# Fitting an antibody to the helical face of a TusA family protein

A surface that mixes exposed hydrophobic side chains with charges of both signs poses a double problem: a binder must cover the greasy parts without burying a charge unpaired or meeting it with its like. Here that surface belonged to a sulfurtransferase TusA family protein from *Neokomagataea*, and the binder was an antibody Fv.

Target: MKENEIHTIDIRDKKCPMTTVYIRTKFDSIDAGDKLEIILKGHETRKNVQEMLRFIPCIVVKDFDVYMDDNSFSGLIEKE

Starting Fv: VH: DVQLQESGPGLVKPSQSLSLTCSVTGYSDNELYIENWIRQFPGNKLEWMGYISFLGTTYYNPSLKNRVSITRDTSKNQFFLKLNSVTAEDTARYYCTRIADDDDYWGQGTLVTVSA VL: DIVMTQSQKFMSTSVGDRVSITCKASQNINTMLAWYQQKPGQSPKLLIYSASSRYTGVPDRFTGSGSGTDFTLTINNMKSEDLADYFCQQLFALPFTFGAGTKLELK

A model of the two together, with the target as the first chain:
């Protein structure tokens, strides 16, 4: 039985609109049942990523919450 | 600093395959990027054809109906376009591009004419 | 596909004018829009990304504005070297679609 993995992508220093492209790319590279932690910075990036997640086959395990006091957020999704 | 250059045949017969090479030179600090093929038809309409990501995953415009493939040879710093079953409607100037955050590089473009 | 509409194919203007070029998306794209300038015989060059951020080296007379579905590229103090085609592109959803372009001409 394969154990599911937790992957991380950190896009805090990346700029829209490429941030959603990078997340989708990483998401497509992981196996079904795996989880992906997304670390991002800024409200615009958070909004754009949240909208993009509605269009890929994922379950939001943890919605974006404060990560550090630098306007960064962390969320966790699971690939279906 | 990155530079892109398209190369390949400028004339292709109908029903054959169009194959182009994009040669990438120079240096970029960006670990995350996409490399695209974009074409511009007579009359200036631009069409995004697809990209290959920094992880090698590919995404294609559905309008091309599975006729397109994009591949990469990292040892040569090249990526490629193959378009199958071409018609005169595929006559266009073909550009390769590389996008990483706010870095945006385009080749000069290469004209491909599909004619009997 | 998200349709990007540039309703004016041609615009005539004079040096020194303020020019506004519009682009409308068929659905909400947030701020995920780019503007390109293309001069005759050249490849497109990025002017504005994320609807309002100027690309490196772009003069500050170029400003982008808008969000959602309605976007505007404004050129303040129009110069003769600004004679070009201008294209918008959305990067919200695949396929990444372009507007048909607006050709800016001097009177």
């Amino acid at each position: 039985m394969k154990e599911n993995e937790i992957h991380t992508i950190d896009i805090r220093d990346k700029k829209c609109p490429m941030t959603t492209v990078y997340i989708r790319t990483k998401f497509d590279s992981i196996d079904a049942g795996d989880k992906l932690e997304i670390i991002l910075k800024g409200h615009e990036t958070r909004k754009n990523v949240q909208e993009m997640l509605r269009f890929i086959p994922c379950i939001v395990v943890k919605d974006f919450d404060v990560y550090m006091d630098d306007n960064s957020f962390s969320g966790l999704i699971e690939k279906e | 600093d990155v530079q892109l250059q398209e190369s390949g045949p400028g004339l292709v017969k109908p029903s054959q395959s169009l194959s182009l090479t994009c040669s990438v030179t120079g240096y970029s600090d960006n670990e995350l990027y996409i490399e695209n093929w974009i074409r511009q038809f007579p009359g200036n309409k631009l069409e995004w054809m697809g990209y290959i990501s920094f992880l090698g995953t590919t995404y294609y415009n559905p309008s091309l109906k599975n006729r397109v493939s994009i591949t990469r040879d990292t040892s040569k710093n090249q990526f490629f376009l193959k378009l199958n079953s071409v018609t005169a409607e595929d006559t266009a100037r073909y550009y390769c591009t590389r996008i990483a955050d706010d870095d945006d590089y385009w080749g000069q473009g290469t004209l491909v004419t599909v004619s009997a | 596909d998200i349709v990007m509409t540039q309703s004016q194919k041609f615009m005539s203007t004079s040096v020194g004018d303020r020019v506004s070029i519009t682009c409308k998306a068929s659905q909400n794209i947030n701020t995920m829009l780019a503007w390109y300038q293309q001069k005759p015989g050249q490849s497109p060059k990025l002017l504005i990304y994320s609807a309002s951020s100027r690309y490196t080296g772009v003069p500050d007379r170029f400003t982008g504005s808008g969000s959602g579905t309605d976007f505007t590229l404004t050129i303040n103090n129009m110069k003769s070297e600004d004679l070009a085609d201008y294209f918008c592109q959305q990067l919200f959803a695949l396929p990444f679609t372009f507007g048909a372009g607006t050709k800016l001409e001097l009177k």

All structures, and all verdicts on whether a mutation strengthened, weakened or preserved binding, came from computation rather than measurement. H: and L: mark heavy- and light-chain residues, numbered sequentially along each chain; target residues have no prefix. Each variant was compared with its parent, the best design up to that point.

## The heavy-chain loops along the Met18 helix

The first variant changed H:Leu32 to Phe and H:Asp101 to Trp. Both original residues had touched Lys14 and hydrogen-bonded to Tyr22. Predicted binding was weaker. The Phe lay against Ile9 and the Trp against Ile11, Lys14 and Tyr22, but H:Asp102 lost its salt bridge to Lys15, a cost the added bulk may not have repaid.

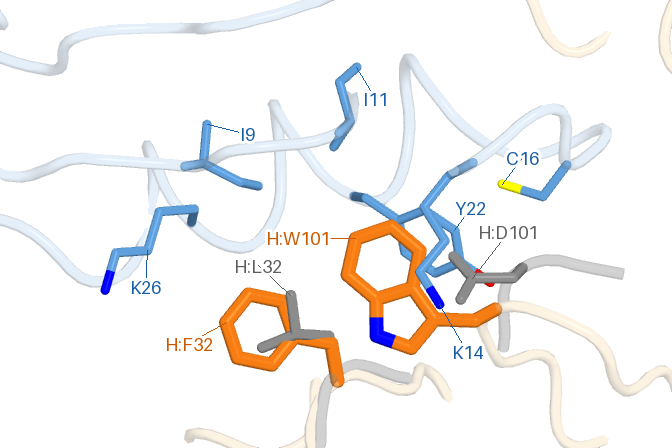
H:Leu32 to Phe and H:Asp101 to Trp near Ile9, Lys14 and Tyr22, with the old binder overlaid on the new pose (old side chains gray, new orange, target blue). Throughout, dashed lines are the polar contacts of just the one model drawn; a bond that most other predictions lack is treated as absent in the text.

Next came H:Ser53 to Val, at a CDR-H2 position resting on Thr25. The modelled interaction got much stronger, and this variant became the parent. The valine only grazed Thr25, so its own contacts did not explain the gain. It may have reseated the loops, since H:Leu32 now reached Met18 and H:Ile99 reached Pro17.

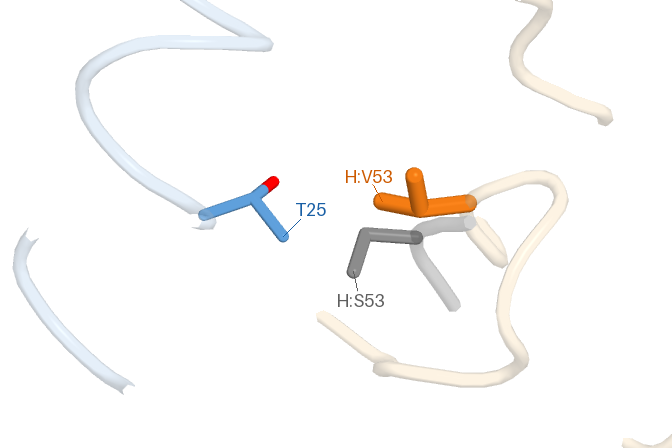
H:Ser53 to Val beside Thr25.

Another variant combined H:Leu32 to Glu, H:Val53 to Ser, H:Thr57 to Ser and H:Tyr59 to Asp. The leucine had covered Lys14, Met18 and Tyr22, the valine and threonine had brushed Thr25, and the tyrosine had lain against Arg24 while hydrogen-bonding to Asp28. This scored far below the parent. H:Glu32 paired with Lys14, but H:Asp59 put a negative charge beside Asp28. Repulsion and the reversal at H:53 were both plausible causes.

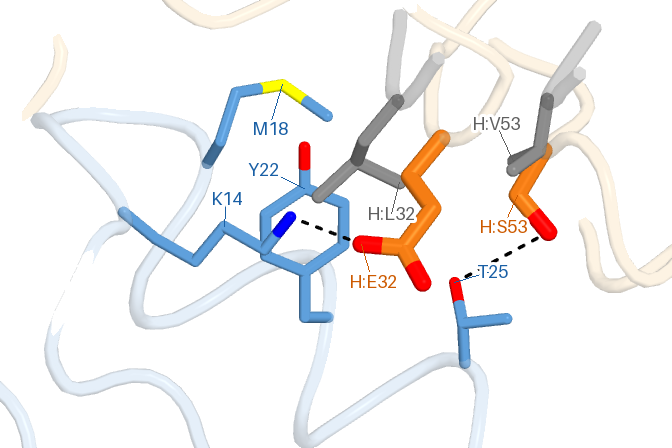
H:Leu32 to Glu and H:Val53 to Ser, with Lys14, Met18, Tyr22 and Thr25.

## Both chains around Pro17, Met18 and Val21

H:Tyr33 to Leu, H:Tyr59 to Thr, L:Ser50 to Pro and L:Phe92 to Leu were tried together. H:Tyr33 had skimmed Met18, and L:Ser50 had skimmed Cys16 and Glu44; H:Tyr59 had held Arg24 and Asp28, and L:Phe92 had covered Glu51, Met52 and Phe55. Predicted binding was reduced. The new light-chain residues packed against the same partners, but neither heavy-chain replacement kept steady contact. Threonine was probably too short to stand in for H:Tyr59.

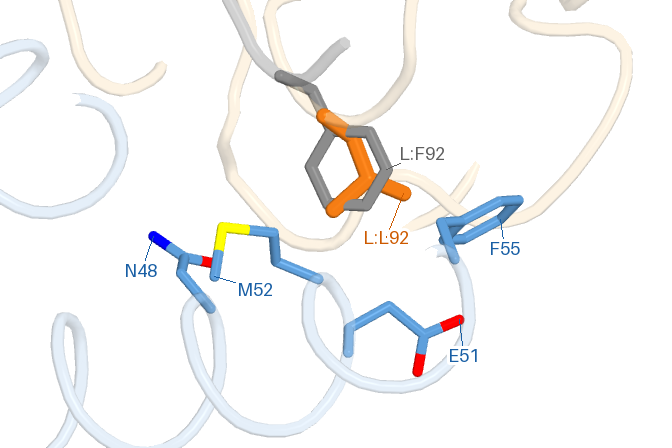
L:Phe92 to Leu among Asn48, Glu51, Met52 and Phe55.

H:Ile34 to Leu was paired with L:Leu91 to Arg, at positions touching Met18 and Val21, and Pro17, respectively. The pair was expected to hurt. Both kept their partners, leaving no clear explanation, although a charged arginine may have been costly beside nonpolar Pro17.

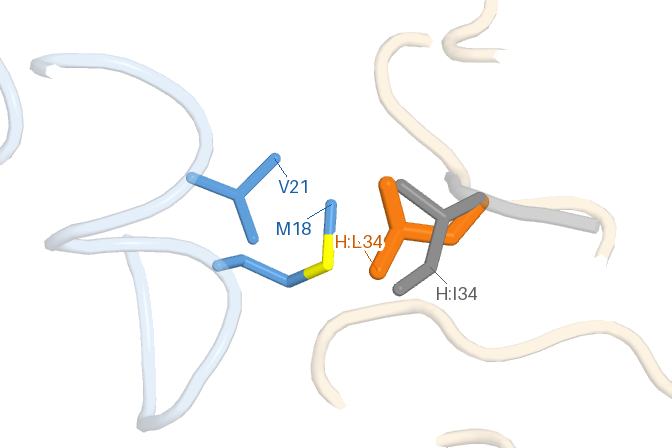
H:Ile34 to Leu against Met18 and Val21.

The following variant carried H:Leu32 to Trp, H:Tyr59 to Glu, L:Ser50 to Lys and L:Leu91 to Val. The old residues had met, in turn, the Lys14–Met18–Tyr22 patch, Arg24 and Asp28, the fringe of Cys16 and Glu44, and Pro17. Predicted binding was much weaker. The Trp missed Lys14, the Lys packed against Glu44 without a salt bridge, and the Glu brought another like charge to Asp28, perhaps the largest penalty.

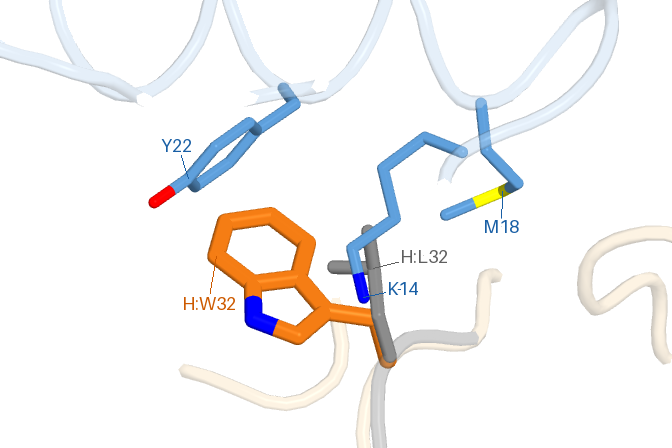
H:Leu32 to Trp near Lys14, Met18 and Tyr22.

H:Tyr59 to His, H:Ile99 to Thr, H:Ala100 to Tyr and L:Phe92 to His altered the contacts with Arg24 and Asp28, Pro17, the edge of Met18, and the Met52–Phe55 patch, respectively. The variant scored far below its parent. It could not be placed reliably on the target, so any cause was speculative, though three large hydrophobic or aromatic side chains had become more polar at once.

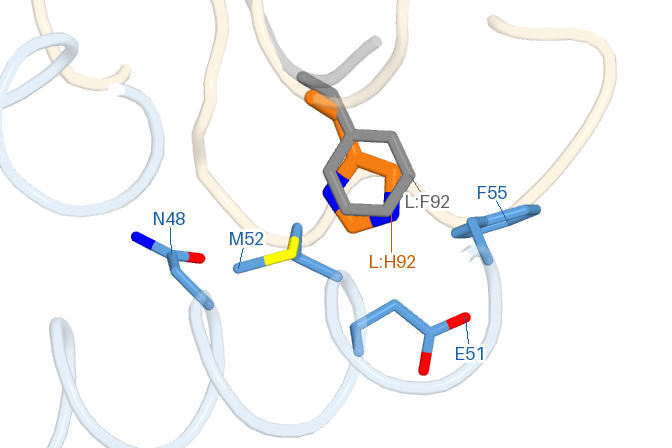
L:Phe92 to His, with Glu51, Met52 and Phe55.

H:Ile34 to Val shortened the side chain on Met18 and Val21, while L:Ser50 to Thr enlarged one just within reach of Cys16 and Glu44. The modelled interaction got much weaker. The Val added Tyr22 and the Thr hydrogen-bonded to the Cys16 backbone, but H:Leu32 left Met18, H:Tyr59 left Arg24 and H:Ile99 left Pro17. Local gains may have come at the expense of the overall fit.

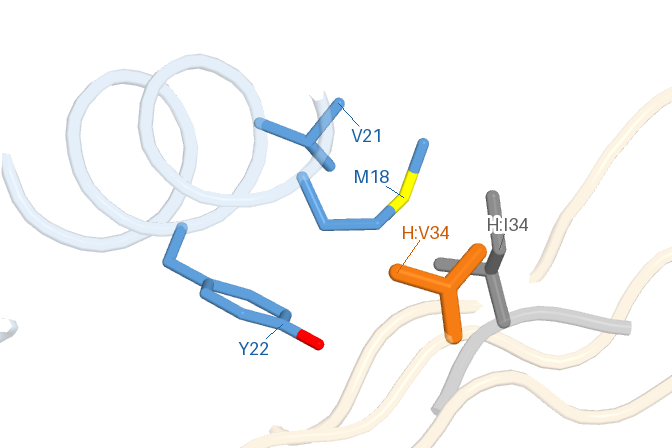
H:Ile34 to Val beside Met18, Val21 and Tyr22.

H:Ile34 to Lys came with H:Val53 to Ile, L:Thr31 to Ser and L:Leu94 to Tyr. The isoleucine had covered Met18 and Val21, the valine had grazed Thr25, the threonine had hydrogen-bonded to Glu44 and Asn48, and the leucine had leaned on Arg24. Predicted binding was sharply reduced. No trustworthy pose emerged; a lysine facing the hydrophobic patch was one suspect.

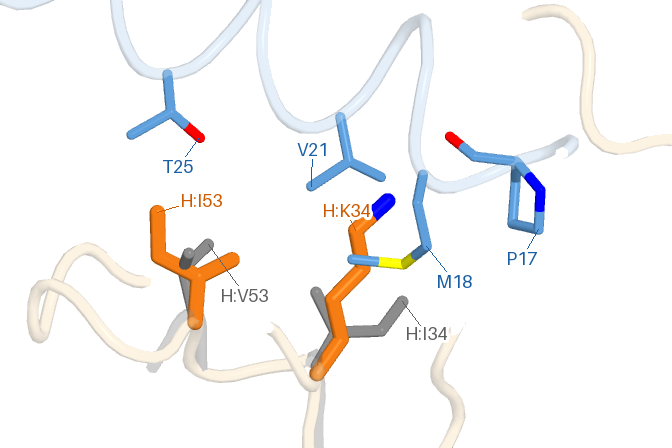
H:Ile34 to Lys and H:Val53 to Ile overlaid on the parent's pose, with Pro17, Met18, Val21 and Thr25.

## The Lys14 loop and the Asn48 helix

H:Asp101 to Leu, made alone, replaced a CDR-H3 residue that touched Lys14, Lys15 and Met18 and hydrogen-bonded to the Lys15 backbone. It was expected to hurt. The leucine settled against Ile11, Lys14 and Tyr22, the pose shifted, and H:Tyr59 lost Arg24 and Asp28. The aspartate had probably helped fix the antibody's position on this basic loop.

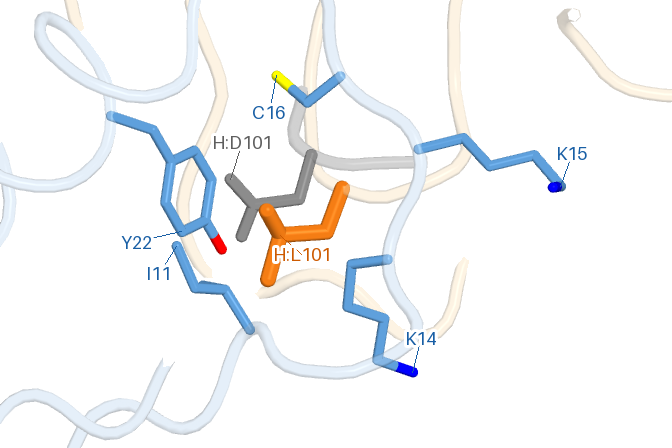
H:Asp101 to Leu near Ile11, Lys14, Lys15 and Tyr22, with the old binder overlaid on the new pose.

H:Ala100 to Ser, at the edge of Met18, accompanied L:Asn30 to Val. The asparagine had touched Glu51 and hydrogen-bonded to Asn48 and the Lys47 backbone. Predicted binding was stronger, and both mutations passed into the new parent. The serine still made little contact, the valine packed against all three of the asparagine's partners, and L:Ser50 gained a hydrogen bond to Glu44. Packing may have outweighed the lost bonds, though neither mutation was tested alone.

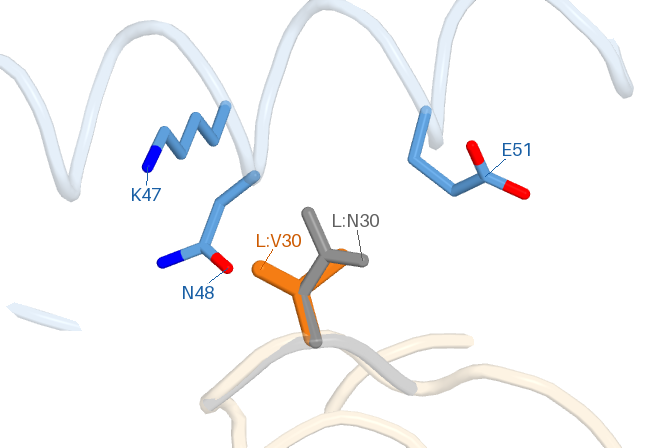
L:Asn30 to Val against Lys47, Asn48 and Glu51.

## CDR-H2 facing Arg24, Thr25 and Asp28

H:Leu55 to Ile changed a residue without lasting target contact, and H:Tyr59 to Glu changed the partner of Arg24 and Asp28. Together they scored far below the parent. The isoleucine reached Thr25, but the glutamate again sat near Asp28, probably repelling it.

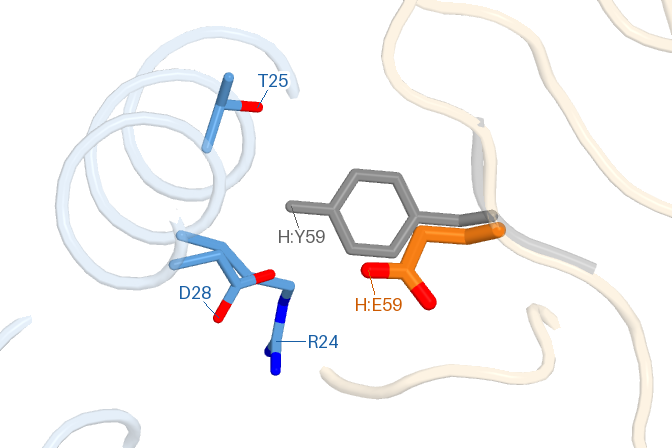
H:Tyr59 to Glu near Arg24, Thr25 and Asp28.

H:Tyr59 to Lys placed the opposite charge at that site, alongside L:Ile29 to Thr, where the isoleucine had brushed Asn48. The modelled interaction got far weaker. Neither replacement held the target steadily. Charge complementarity was apparently no substitute for a rigid ring with a hydroxyl at its tip.

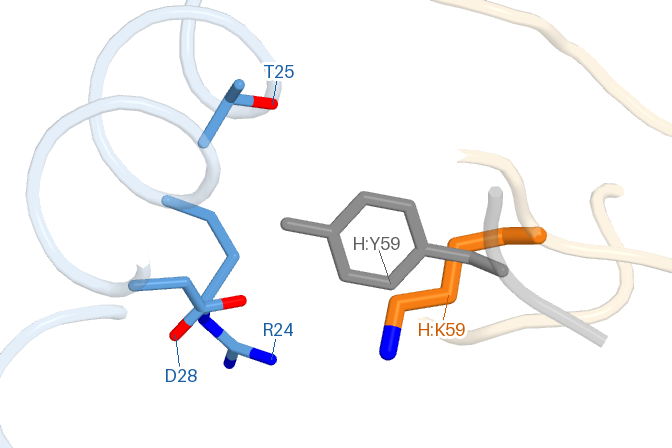
H:Tyr59 to Lys, with Arg24, Thr25 and Asp28.

H:Thr57 to Gln lengthened a side chain that had only grazed Thr25. Predicted binding was essentially unchanged, and the parent was retained. The glutamine hydrogen-bonded to the Thr25 backbone, perhaps merely replacing a bond to water.

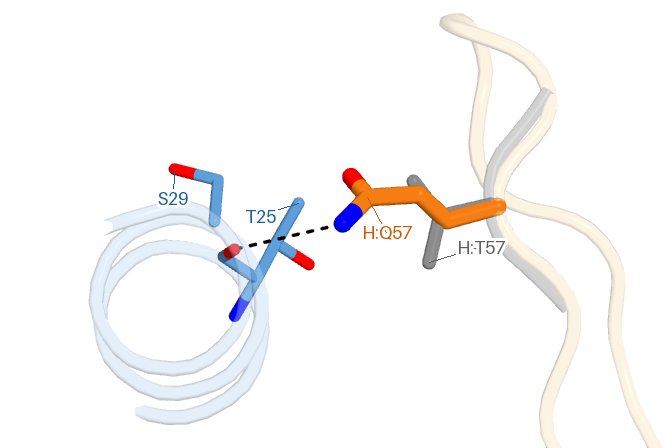
H:Thr57 to Gln near Thr25 and Ser29.

## CDR-H1 and the light chain near Phe55

H:Leu32 to Glu, H:Ile34 to Val, L:Asn28 to Thr and L:Phe92 to Leu were then combined. In the parent these positions had touched Tyr22; Met18 and Val21; Glu51, faintly; and Glu51, Met52 and Phe55. Predicted binding was improved, making this the parent. H:Glu32 hydrogen-bonded to Tyr22 and took over a salt bridge to Lys14 from H:Asp101. H:Val34 kept Val21, L:Thr28 packed against Glu51, L:Leu92 kept all three partners, and H:Tyr51 gained Val21 and Arg24. No single mutation could be credited. Three had appeared in lower-scoring variants, suggesting that their companions or background had mattered.

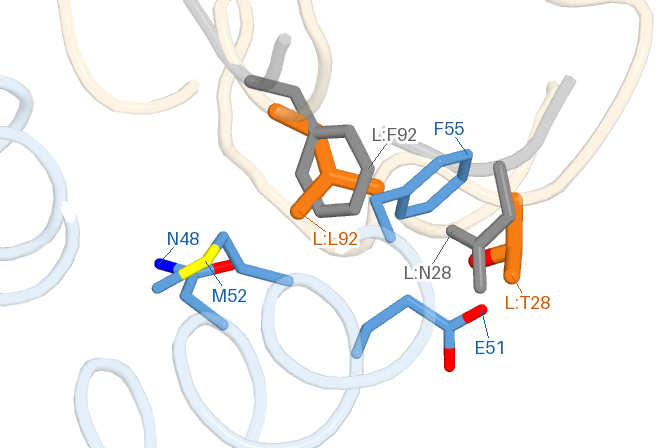
L:Phe92 to Leu and L:Asn28 to Thr, with Asn48, Glu51, Met52 and Phe55.

L:Ala93 to Glu changed a small residue resting on Phe55. The variant scored about level with the parent and was not carried forward. The glutamate kept Phe55 and formed a salt bridge with Arg24, but H:Tyr51 lost its hydrogen bond to that arginine, suggesting an even exchange.

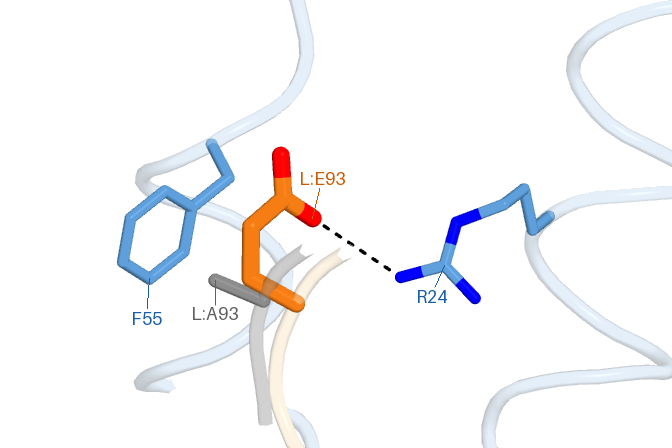
L:Ala93 to Glu near Arg24 and Phe55.

## What this surface asks of a binder

The best design carried H:Glu32, H:Val34, H:Val53, H:Ser100, L:Thr28, L:Val30 and L:Leu92. Its predicted binding was far stronger than that of the starting Fv, and its interface was modelled with confidence.

Best design: VH: DVQLQESGPGLVKPSQSLSLTCSVTGYSDNEEYVENWIRQFPGNKLEWMGYIVFLGTTYYNPSLKNRVSITRDTSKNQFFLKLNSVTAEDTARYYCTRISDDDDYWGQGTLVTVSA VL: DIVMTQSQKFMSTSVGDRVSITCKASQTIVTMLAWYQQKPGQSPKLLIYSASSRYTGVPDRFTGSGSGTDFTLTINNMKSEDLADYFCQQLLALPFTFGAGTKLELK

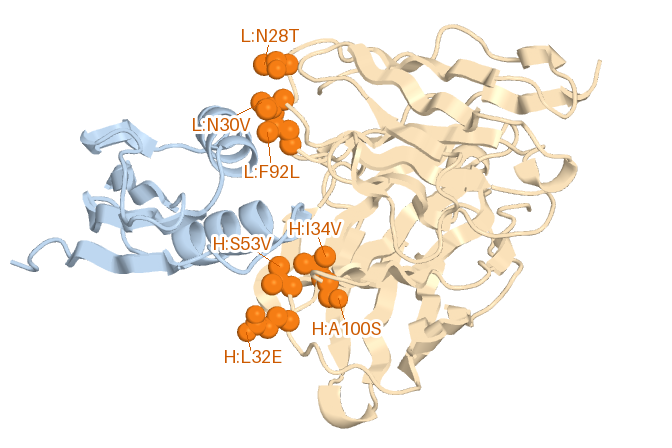
The whole final complex, with the target pale blue, the binder pale orange and the side chains that differ from the start as orange spheres.

The predictions favored modest aliphatic side chains over the hydrophobic patches: valines at H:34 and H:53 on Val21, H:Ile99 and L:Leu91 on Pro17, and L:Leu92 on Met52 and Phe55. H:Val53 was the only gain traced to a single mutation. On the Asn48 helix, L:Val30 supplied packing and L:Thr31 supplied hydrogen bonds.

The Lys14–Lys15 loop suited acidic residues at H:32, H:101 and H:102. Arg24 and Asp28 suited tyrosine at H:59, and every variant replacing it scored below its parent, though always with other mutations present.

The predictions argued against acids near Asp28, positive charges facing the Pro17–Val21 patch, hydrophobic replacements for H:Asp101 and, less clearly, bulky aromatics at H:32. An extra hydrogen bond or salt bridge did not by itself improve predicted binding.